# Single-residue edits to a nanobody against UPF0102 protein DXA10_02605

A tyrosine carried on a helix was the landmark of the site examined on the bacterial UPF0102 protein DXA10_02605. The site also included leucines on strands and aspartates in loops, and the binder was a 123-residue nanobody (VHH). All structures and binding effects described here were predicted by computation, and none was measured in a laboratory.

Target sequence: MTTKEIGDFGEKAAEDYLVEMDYLILERNYRLKFGEIDIIAAKDGGLVFVEVKTRKSNLFGEPSEYVDRKKQERVKKAAMVYADVENTDMRFDVIEVFYEEKNGELFLVKVNHIENAF

Starting nanobody sequence: QLQLVETGGGLVKPGGSLRLSCVVSGFSIRVSWMAWVRQAPGKELEWVSSILARLGKIYYEDSVKGRFTISTDNAKNTLYLQMSSLKPEDTAVYYCARLPPRYPRSVDGIDHWGQGTQVTVSS

Residues were numbered sequentially along each chain, without an antibody numbering scheme. In the starting model, the binder's CDR1 loop met target A42, G45, E86 and T88. CDR2 lay against target L24, L26 and Y82, and CDR3 reached target D22, L24 and D44. Each mutant carried one binder edit and was compared with the parent sequence, meaning the best design at that point.

## Mutant 1: V31Y

The V31Y mutant ranked worse than the starting design. In CDR1, binder V31 had rested against target A42 and G45. The tyrosine version could not be placed reliably on the target, so its contacts were unknown. The much larger ring may have been hard to accommodate in this sequence background, and the edit was set aside.

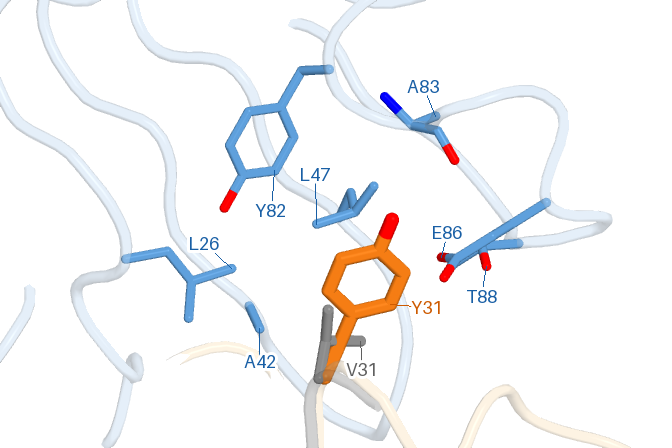
Binder edit V31Y laid onto the parent's pose, with the old side chain gray, the new one orange, and target residues including L26, A42, L47 and T88 blue. Throughout, dashed lines are the polar contacts of just the one model drawn; some don't hold up in repeat predictions, and the text doesn't count them.

## Mutant 2: S32H

With S32H, also in CDR1, the modelled interface deteriorated. Binder S32 had only grazed target G45, and the histidine mutant had no dependable docked arrangement. One possible reading was that the space beside this target loop admitted a serine more easily than an imidazole ring. Serine was retained.

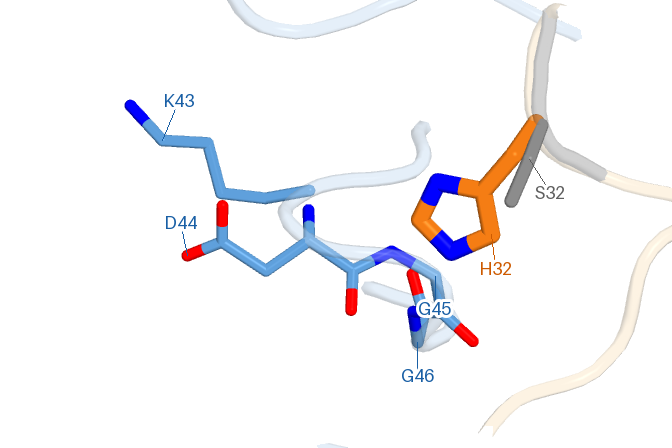
Binder edit S32H superimposed on the parent's pose, beside target K43, D44, G45 and G46.

## Mutant 3: P101M

The CDR3 edit P101M gave a nanobody predicted to bind worse. Binder P101 had sat against target D22 and L24, whereas the position of the mutant was uncertain. Methionine is also nonpolar, but it lacks the ring that restrains the backbone, so the edit may have loosened CDR3. The parent sequence was unchanged.

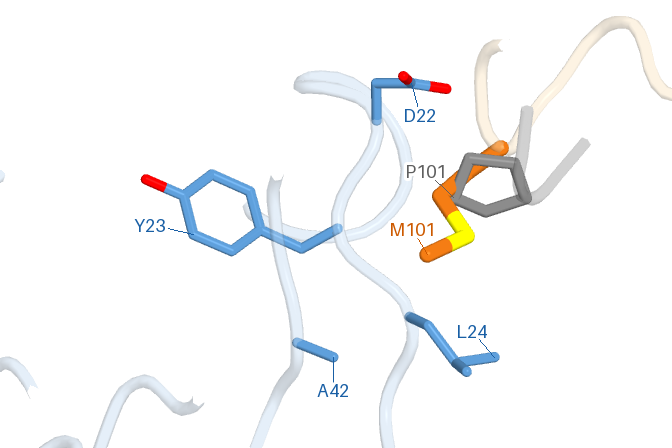
Binder edit P101M with target D22, Y23, L24 and A42.

## Mutant 4: F27W

F27W was inferior by the score. The phenyl ring of binder F27, in CDR1, had lain against target G45, where the absence of a side chain lets a flat ring approach the backbone. No trustworthy complex emerged with tryptophan. Its larger ring system perhaps fitted that surface less well, and it was not adopted.

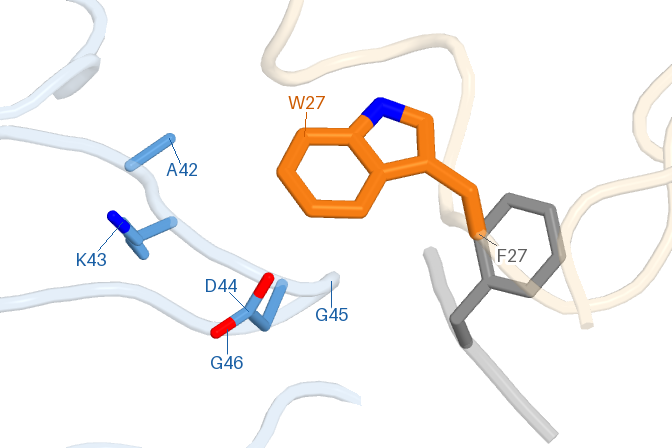
Binder edit F27W beside the target segment from A42 to G46.

## Mutant 5: F27D

Aspartate at the same position, F27D, also ranked worse and was dropped. The edit removed the ring that had covered target G45, and the model did not settle on a binding orientation. A carboxylate would offer little nonpolar surface and might be repelled by nearby target D44. Together, the two edits suggested that both the size and the nonpolar character of phenylalanine suited this position.

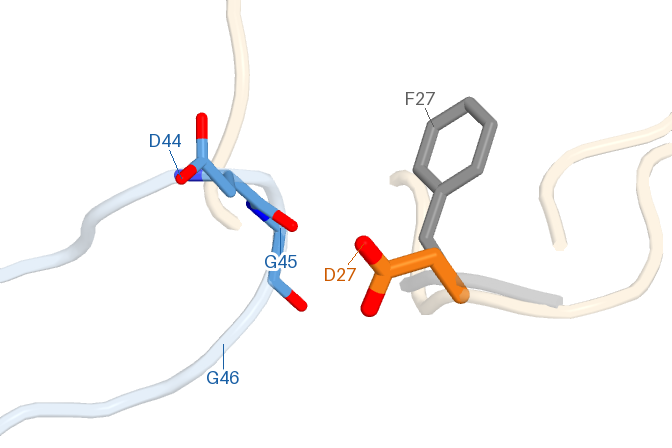
Binder edit F27D laid onto the parent's pose, with target D44, G45 and G46.

## Mutant 6: R98N

The modelled interface deteriorated with R98N in CDR3. Binder R98 had leaned on target D44 and donated a hydrogen bond to its backbone. Contacts could not be assigned with confidence for asparagine, but a shorter, neutral side chain probably lacked the reach and charge suited to this acidic loop. Arginine stayed.

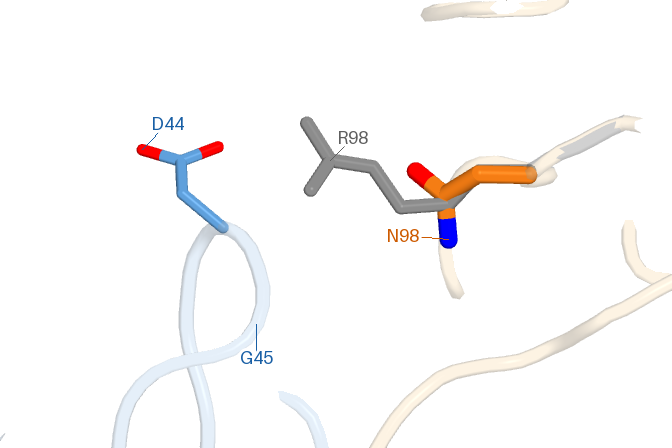
Binder edit R98N overlaid on the parent's pose, near target D44 and G45.

## Mutant 7: R54L

The R54L mutant was predicted to bind worse. From CDR2, binder R54 had both lain against target Y82 and formed a hydrogen bond with it. The mutant's placement was unresolved. A leucine side chain cannot form hydrogen bonds and has less reach, either of which could have accounted for the result. The edit was not kept.

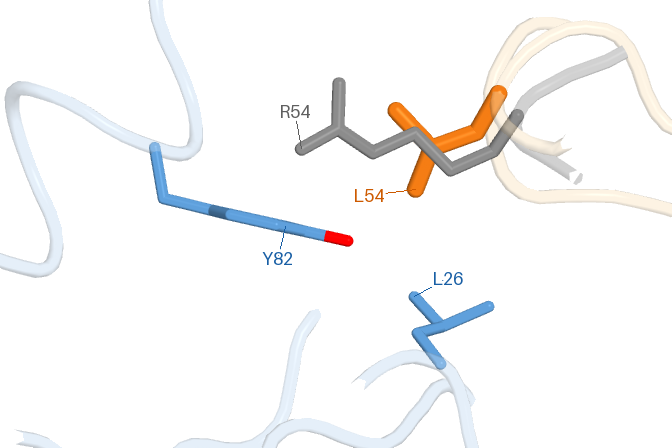
Binder edit R54L with target L26 and Y82.

## Mutant 8: S28H

S28H proved inferior by the score, leaving the starting design as the parent sequence. Binder S28, in CDR1, had been in contact with target T88. Histidine may have crowded that target loop, although no reliable geometry was available to confirm this.

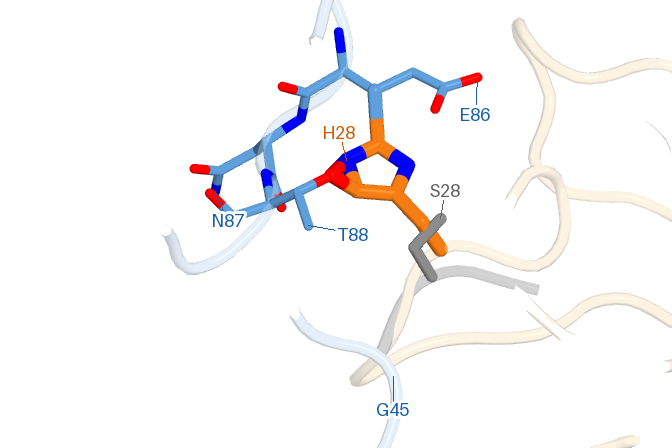
Binder edit S28H among target G45, E86, N87 and T88.

## Mutant 9: P100R

With P100R in CDR3, the modelled interface improved. Binder P100 had made no consistent contact with the target, whereas R100 formed a salt bridge with target D22. The long, positively charged side chain apparently put an idle position to use by reaching a loop carboxylate. P100R was carried forward into the parent sequence.

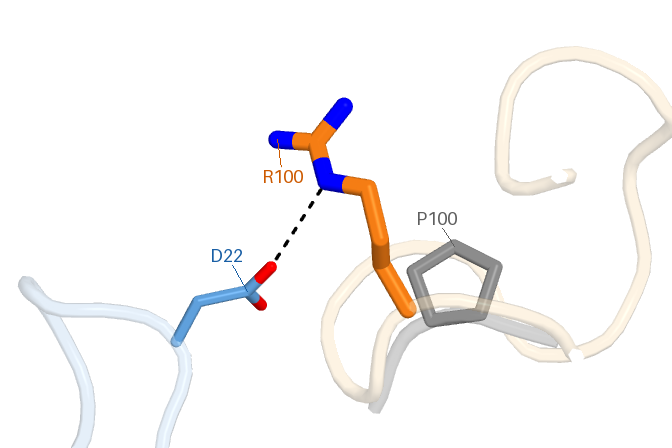
Binder edit P100R and target D22.

## Mutant 10: R100H

Editing the new arginine, R100H, produced a mutant that ranked far worse. Binder R100 had paired with target D22, but with histidine the nanobody had no well-defined position on the target. Histidine is shorter and mostly uncharged at neutral pH, so, like the original proline, it was unlikely to sustain the salt bridge. R100 was retained.

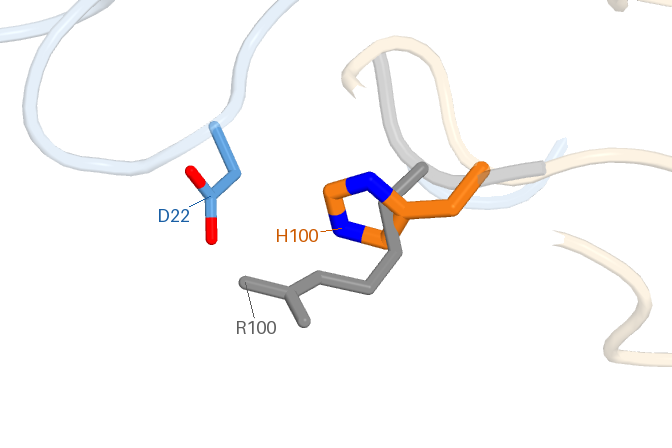
Binder edit R100H and target D22.

## Mutant 11: P101G

P101G was predicted to bind worse than the parent sequence and was discarded. Binder P101 had touched target D22 and L24, while the glycine mutant yielded no credible arrangement. Glycine removes the side-chain surface and frees the backbone. As with methionine, the outcome was consistent with a need for the compact, rigid proline ring.

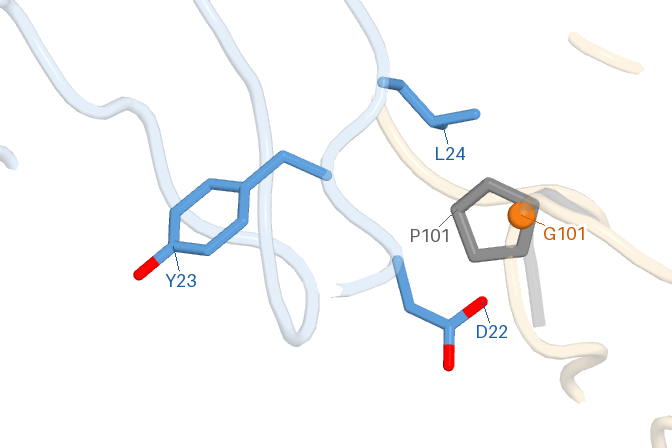
Binder edit P101G with target D22, Y23 and L24.

## Mutant 12: R54W

The R54W mutant ranked about level with the parent sequence. Like arginine, binder W54 lay against target Y82 and hydrogen-bonded to it, and it also reached target L26 and A83. The extra contacts brought no clear advantage, so R54 remained. Arginine and tryptophan both combine a flat surface with a hydrogen-bond donor, which may explain why tryptophan was tolerated when leucine, tested in an earlier background, was not.

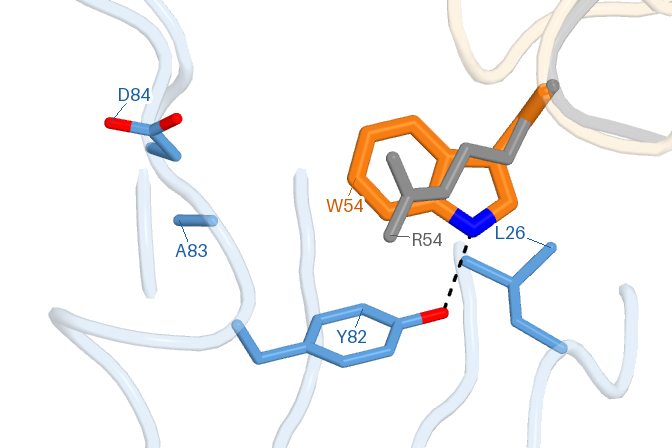
Binder edit R54W with target L26, Y82, A83 and D84.

## Mutant 13: V31Y

Applied to the parent sequence that now contained R100, V31Y was superior by the score and was carried forward. Binder V31 had contacted target L26, A42 and G45 in this parent. Y31 instead lay against target L47 and T88 and formed hydrogen bonds with both the backbone and the side chain of target D84. Elsewhere, binder R30 gained contact with target D84, while a backbone hydrogen bond between binder S28 and target G45 was lost.

Tyrosine appeared to suit this mixed surface by offering a ring to the nonpolar groups and a hydroxyl to the polar ones. The same edit had ranked worse in the starting design, which differed only at position 100. The R100 salt bridge may have steadied the complex enough for CDR1 to rearrange, although the contacts did not establish that mechanism.

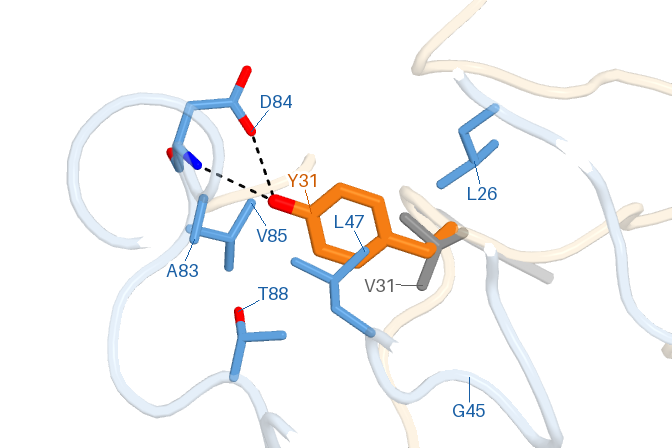
Binder edit V31Y with target residues including L26, L47, D84, V85 and T88.

## Mutant 14: L52V

The CDR2 edit L52V gave a mutant predicted to bind far better, and it became the parent sequence. Leucine and valine both rested on target L24, so the local contact did not explain the size of the gain. Elsewhere, binder Y31 gained contact with target L26, and the backbone of binder R102 formed a hydrogen bond with target D22. The shorter side chain possibly allowed the neighbouring loops to settle closer to the target.

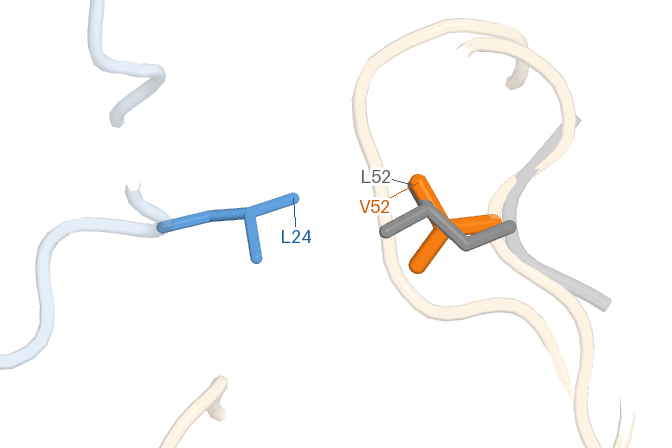
Binder edit L52V and target L24.

## Mutant 15: P101E

P101E ranked worse and was not adopted. Binder P101 had fitted against target D22, Y23 and L24. E101 still touched Y23 and L24, but it met D22 through a backbone hydrogen bond in place of the earlier packing. A negative charge near D22 may have been unfavourable, though the loss of the proline ring was the feature shared with the methionine and glycine mutants.

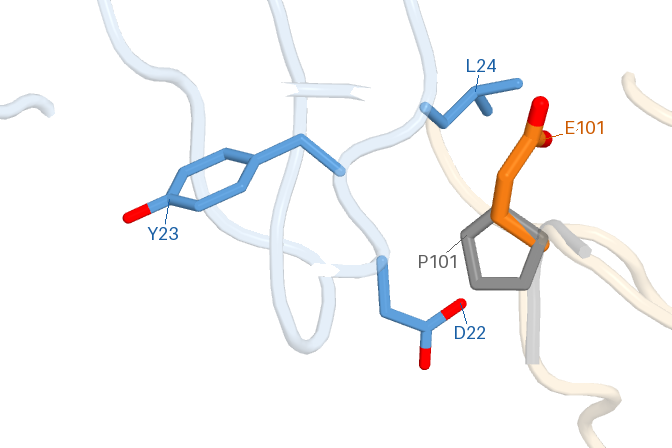
Binder edit P101E with target D22, Y23 and L24.

## The resulting design and the target's preferences

The best design was mutant 14, which combined P100R, V31Y and L52V. It ranked far better than the starting design, and its interface was predicted with confidence.

Final nanobody sequence: QLQLVETGGGLVKPGGSLRLSCVVSGFSIRYSWMAWVRQAPGKELEWVSSIVARLGKIYYEDSVKGRFTISTDNAKNTLYLQMSSLKPEDTAVYYCARLRPRYPRSVDGIDHWGQGTQVTVSS

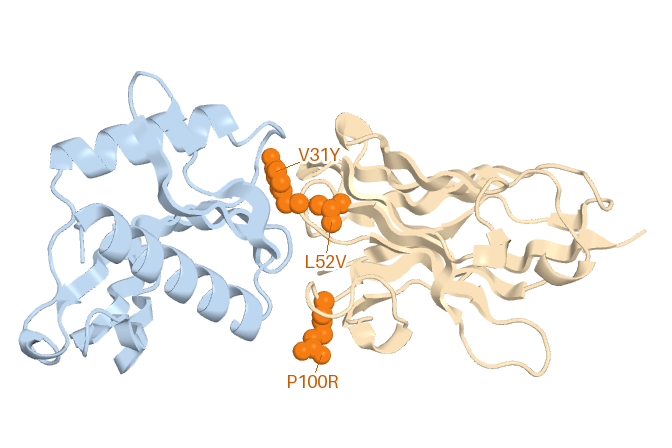
The whole final complex, with the target pale blue, the binder pale orange, and the side chains that differ from the start as orange spheres.

The predictions favoured arginines facing the target's acidic residues. In the final model, binder R100 formed a salt bridge with target D22, and binder R98 formed one with target D44. Binder R30 and R54 paired with target D84, and binder R102 with target E20. Positions 30 and 102 were never edited, nor was binder D111, which remained near the like charge of target D44, so their contributions were untested.

Against the target's strand leucines, the favoured design placed compact nonpolar side chains: V52 and P101 on target L24, and the unedited L55 on target L26. The predictions also favoured phenylalanine at binder position 27, over target G45, and a flat hydrogen-bond donor at position 54, beside target Y82. Tyrosine at position 31 linked target L26 and L47 to the D84 loop, but was preferred only once R100 was present.

The predictions argued against shortening and neutralizing the binder arginines at 54, 98 and 100, placing histidine at the small CDR1 positions 28 and 32, making position 27 bulkier or acidic, and giving up the proline at 101.